Biochemist: The target, an NfeD-like C-terminal domain-containing protein, carries an arginine in a loop beside strands rich in valine. We have a nanobody to set against that surface, with both chains numbered sequentially.

Target: MSEQTPVGRTGLVTTTIPVGGMGEVRVAIAGGTSTYGAYGVDRTVPVPTGTRVGVVELFPPRTIVVAPVDLTPRD

Starting nanobody: QVQLQESGGGLVQPGGSLRLSCAASGFTFSSTLMRWYRQAPGEEREFVAFINGGGSITNYADSVKGRFTISRDNGKNTLYLQMNSLKPEDTAVYFCVADPSVDYESWGQGTQVTVSS

Structural biologist: Every structure and binding effect here is computed rather than measured. The starting nanobody, our first template, has no reliably predicted position on the target.

Biochemist: The first step is R35→V + V102→I + Y104→W, in the nanobody's CDR1 and CDR3.

Structural biologist: Predicted affinity decreases. These greasier side chains leave the placement uncertain, so contacts cannot say why.

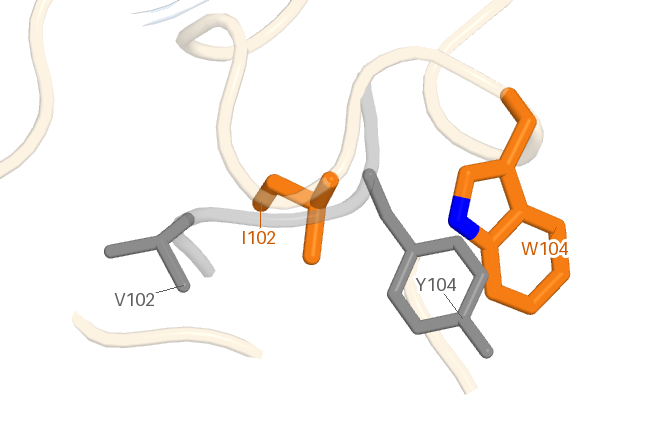
V102→I and Y104→W, with old side chains gray, new ones orange, and no target residue (otherwise blue) near enough to draw. Only one of the repeated predictions is pictured each time, with dashes for its possible hydrogen bonds; a bond that most other predictions lack is treated as absent in the text.

Biochemist: What about T32→E in CDR1 + F50→W in CDR2?

Structural biologist: Again, predicted affinity decreases. With an added charge and a larger ring, there is still no dependable interface to interpret.

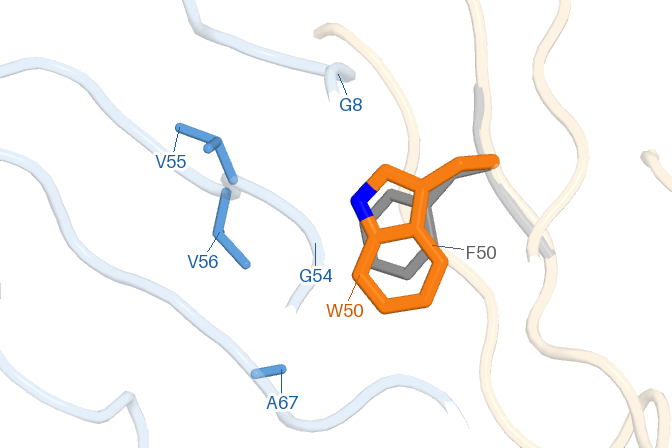
F50→W near target V55, V56 and A67.

Biochemist: And G53→S + D103→G?

Structural biologist: Predicted affinity increases, and this becomes the template. A defined complex appears, with S53 in CDR2 hydrogen-bonding to target E57, including through backbone. G103 only grazes target Y39. A hydroxyl suits a carboxylate partner, but either mutation could be responsible.

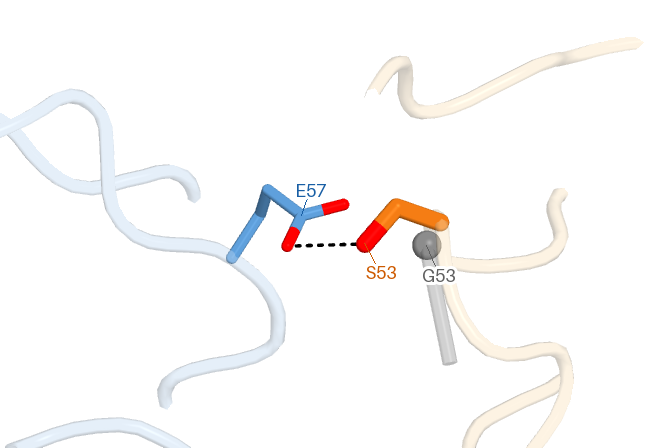
G53→S beside target E57.

Biochemist: From there, F50→Y + D99→Y?

Structural biologist: There is a large decrease in predicted affinity. The template's F50 rests against target V41, V56 and A67, while D99 in CDR3 forms a salt bridge with target R43. The variant adds a hydroxyl at a hydrophobic patch, removes that charge pair, and can no longer be placed reliably.

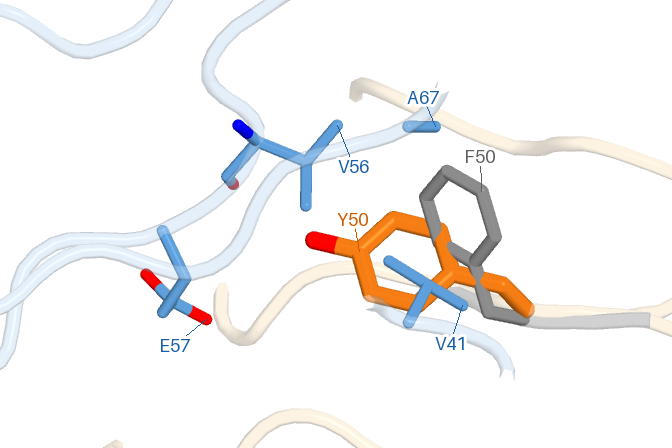
F50→Y overlaid near target V41, V56 and A67.

Biochemist: What does D99→Y do alone?

Structural biologist: Predicted affinity decreases, and the placement is uncertain. Losing the salt bridge plausibly costs something in this template. The drop is smaller than before, suggesting that F50→Y adds its own penalty.

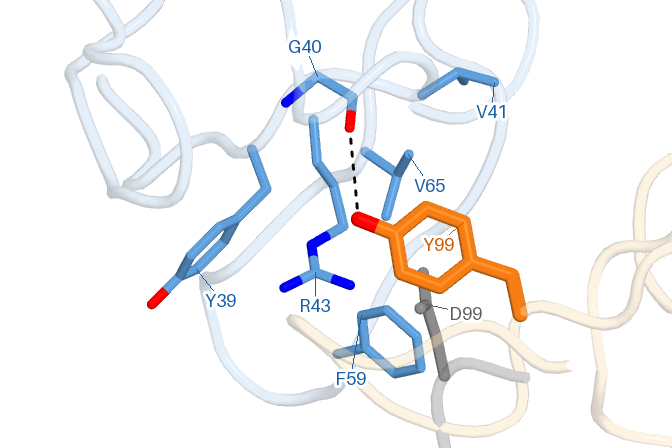
D99→Y near target G40, V41, R43 and F59.

Biochemist: How about N52→L + S53→G + G103→E?

Structural biologist: The combination decreases predicted affinity and leaves no clear binding mode. N52 hydrogen-bonds to the backbone of target V56, and S53 to target E57. Both polar side chains go at once, a likely cost, though the effect of E103 cannot be separated.

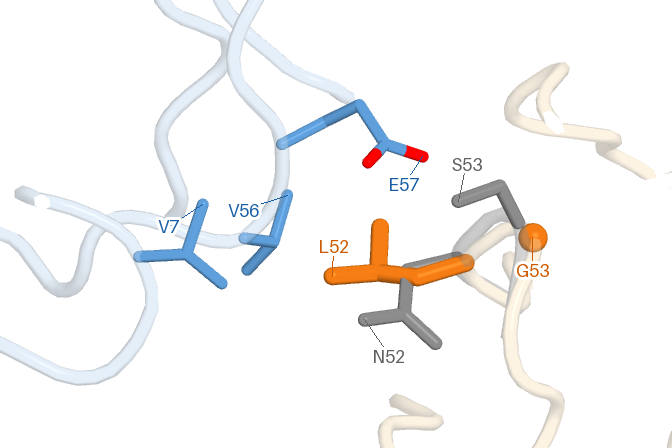
N52→L and S53→G overlaid near target V56 and E57.

Biochemist: And D99→Y + P100→M?

Structural biologist: Predicted affinity decreases, with no settled complex. P100 has no consistent target contact to lose, and methionine there does not make up for replacing D99.

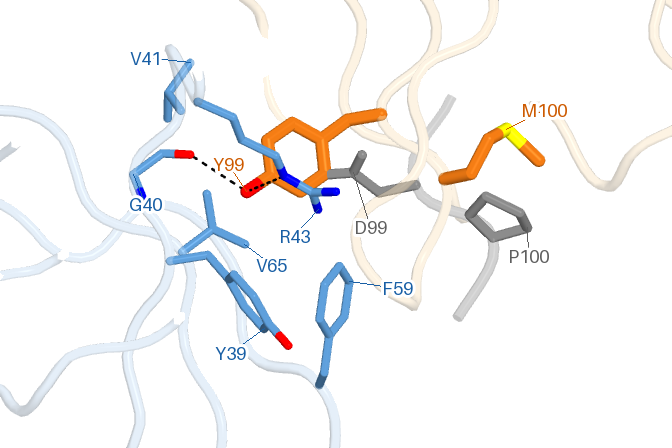
D99→Y and P100→M near target Y39, R43 and F59.

Biochemist: Next is F50→L + N52→R + D99→Y.

Structural biologist: Predicted affinity decreases sharply, and the docking becomes unreliable. The aromatic packing, the asparagine's hydrogen bond and the salt bridge are all disturbed, so no single mutation can take the blame.

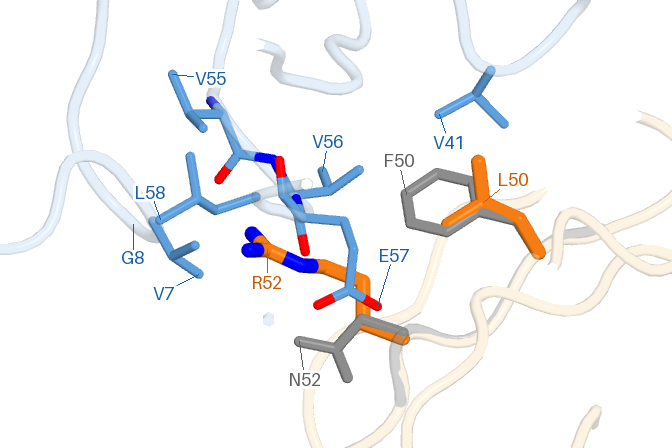
F50→L and N52→R overlaid near target V41, V56 and E57.

Biochemist: What happens with S53→N?

Structural biologist: It brings a large decrease in predicted affinity and an uncertain placement. Asparagine can hydrogen-bond too, so serine's small size and geometry probably matter beside target E57.

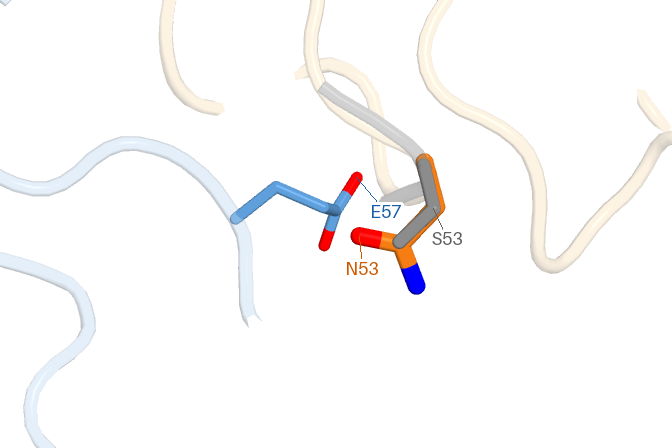
S53→N overlaid beside target E57.

Biochemist: And V102→P, in CDR3?

Structural biologist: Predicted affinity is essentially unchanged, so the template keeps valine. Valine lies against target Y39 and F59, whereas proline lies against F59 and T63. One compact nonpolar residue seems to substitute for another.

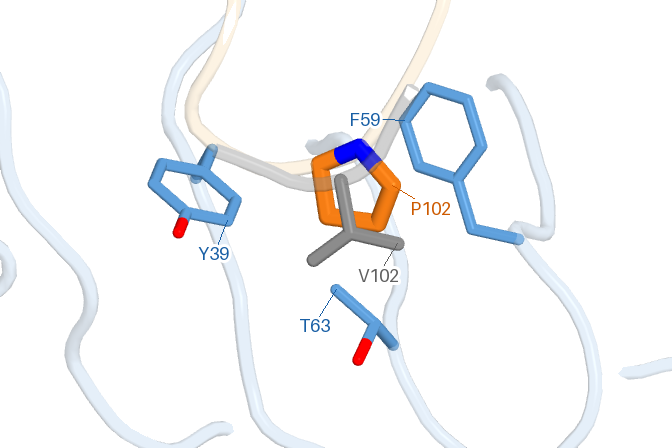
V102→P among target Y39, F59 and T63.

Biochemist: Now D99→Y + G103→E + E105→D.

Structural biologist: Predicted affinity increases greatly, giving a new template. Y99 gives up the salt bridge but hydrogen-bonds to the backbone of target G40 and packs against target V41, R43, F59 and V65. The shorter D105 retains the salt bridge E105 makes with R43 and adds packing, while E103 just brushes that arginine. The nanobody's S101 and V102 gain backbone hydrogen bonds to R43, and N52 now packs on target V56, although F47 loses target V41.

Since D99→Y alone lowers predicted affinity, its neighbours apparently change what CDR3 can accommodate. The gain belongs to the three together.

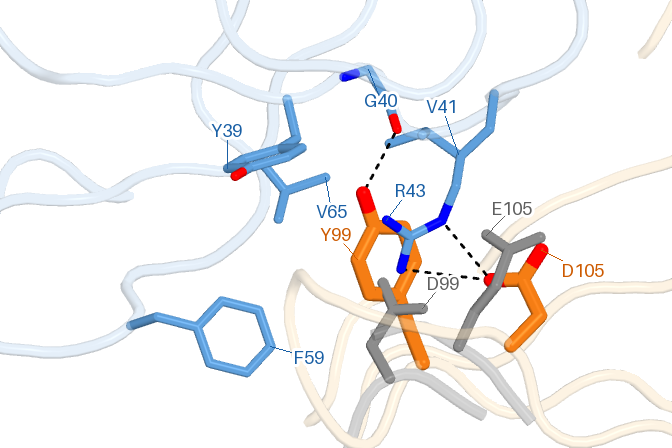
D99→Y and E105→D near target G40, V41, R43, F59 and V65.

Biochemist: What does P100→M do in this template?

Structural biologist: It increases predicted affinity and is carried forward. Like proline, methionine only skims target F59, but the nanobody's E103 now hydrogen-bonds to and packs against target Y39. Removing proline's backbone constraint may let the loop settle differently.

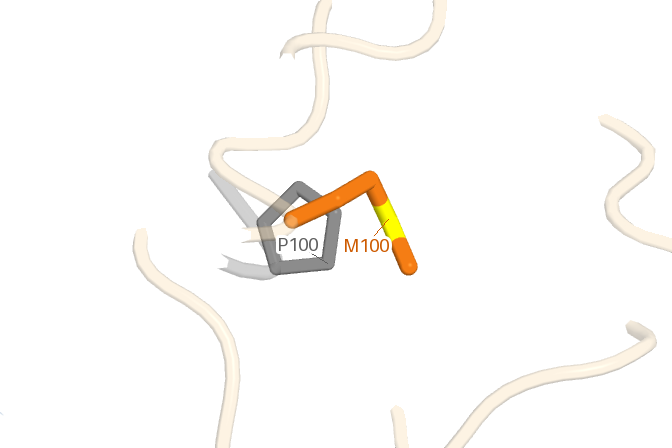
P100→M, with no target residue near enough to draw.

Biochemist: And L33→F, in CDR1?

Structural biologist: Predicted affinity decreases steeply. Phenylalanine keeps leucine's contacts with target V56, E57 and V65, and even reaches V41. However, the nanobody's R35 and Y99 lose their packing on V41, and N52 loses its packing on V56. The ring probably crowds its neighbours out.

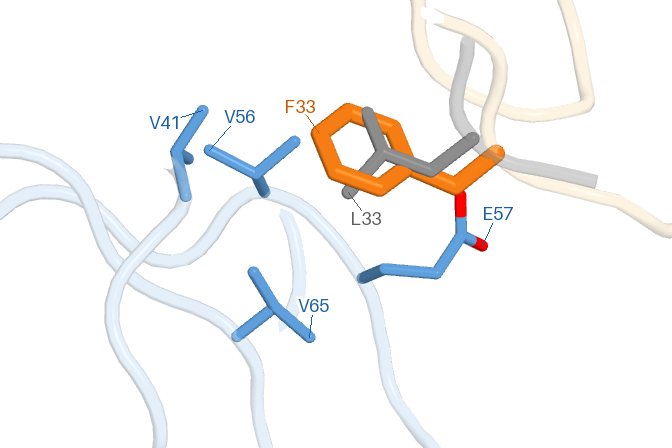
L33→F among target V41, V56, E57 and V65.

Biochemist: What about S101→D + V102→W?

Structural biologist: A large decrease in predicted affinity follows. Both positions lose their backbone hydrogen bonds to target R43. D101 merely grazes target F59, and W102 makes no lasting contact where valine packs on Y39 and F59. Charge, bulk or both may distort the loop.

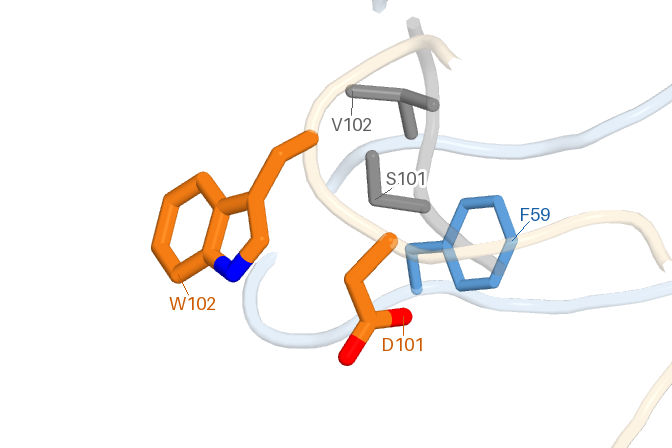
S101→D and V102→W near target F59.

Biochemist: And D105→L?

Structural biologist: Predicted affinity decreases greatly, and the complex becomes ill-defined. Leucine is similar in size but cannot form aspartate's salt bridge with target R43, which points to the charge as important.

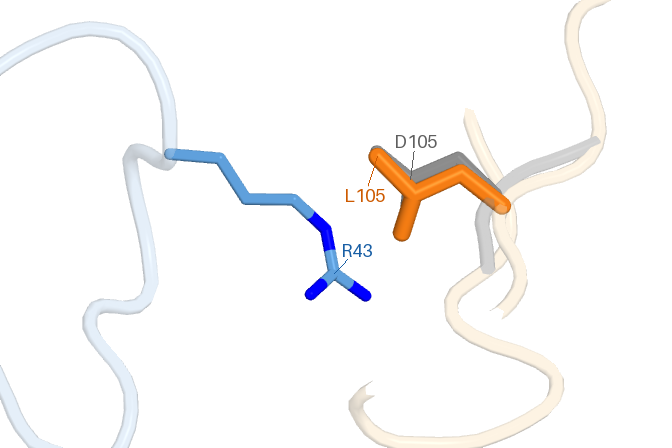
D105→L overlaid beside target R43.

Biochemist: How does F50→M fare?

Structural biologist: Predicted affinity stays about level, and the template keeps F50. Methionine holds target V41 and V56 but loses A67. The nanobody's F47 picks up V41 and its N59 picks up A67, while Y104 loses a backbone hydrogen bond to target R43. A flexible hydrophobic side chain appears adequate here.

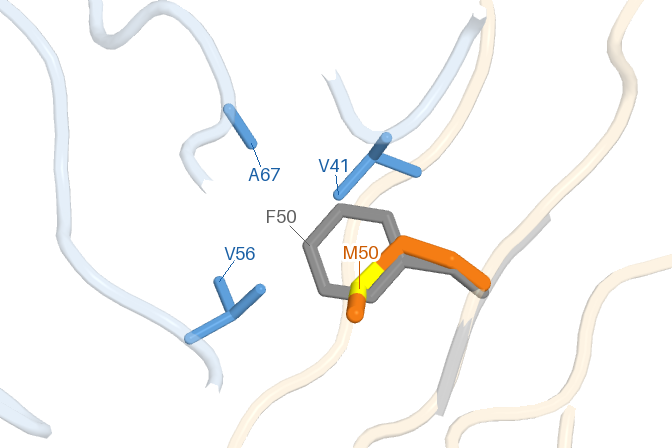
F50→M near target V41, V56 and A67.

Biochemist: And N52→L alone?

Structural biologist: The decrease in predicted affinity is large, with no trustworthy placement. Asparagine both packs on target V56 and hydrogen-bonds to its backbone. Leucine could offer only the packing, so the hydrogen bond probably matters.

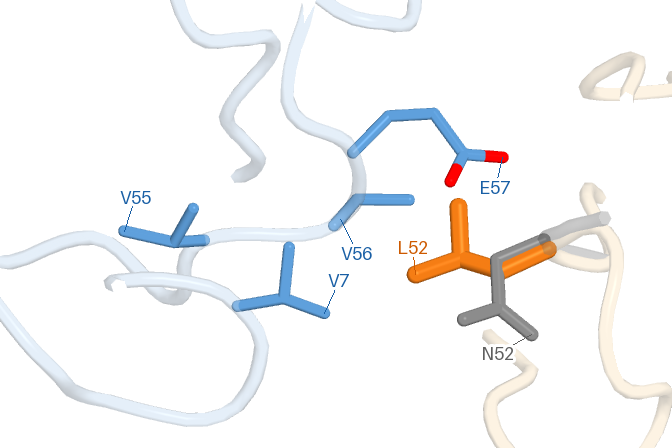
N52→L overlaid near target V55, V56 and E57.

Biochemist: Which design comes out best overall?

Structural biologist: The template from the P100→M step, which has a confidently modelled interface and far higher predicted affinity than the start. It carries G53→S + D99→Y + P100→M + D103→E + E105→D.

Its sequence is: QVQLQESGGGLVQPGGSLRLSCAASGFTFSSTLMRWYRQAPGEEREFVAFINSGGSITNYADSVKGRFTISRDNGKNTLYLQMNSLKPEDTAVYFCVAYMSVEYDSWGQGTQVTVSS

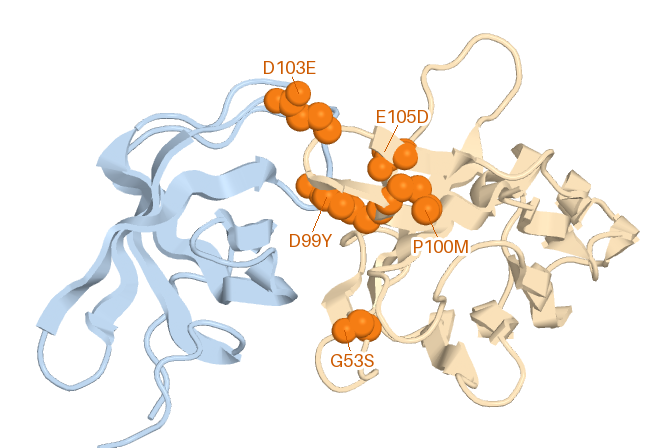
The whole complex, with the target pale blue, the nanobody pale orange, and side chains differing from the start as orange spheres.

Biochemist: So what does this target want from a binder?

Structural biologist: Around target R43, the predictions favor an acid at nanobody position 105 and a CDR3 shaped for backbone hydrogen bonds from positions 101, 102 and 104. At the target's strand edge they favor small polar side chains, N52 for the backbone of V56 and S53 for E57.

The target's valines and aromatics suit closely fitted hydrophobic partners: leucine at 33, phenylalanine or methionine at 50, and a compact residue at 102. Tyrosine at 99 is favored in the company of E103 and D105, and methionine at 100 once those are present. The nanobody's R35, Y37 and F47 also engage the target's V41–D42 loop, though none is varied alone.

The predictions argue against extra bulk at 33 or 53, leucine at 52 or 105, aspartate at 101 paired with tryptophan at 102, and probably a hydroxyl at 50.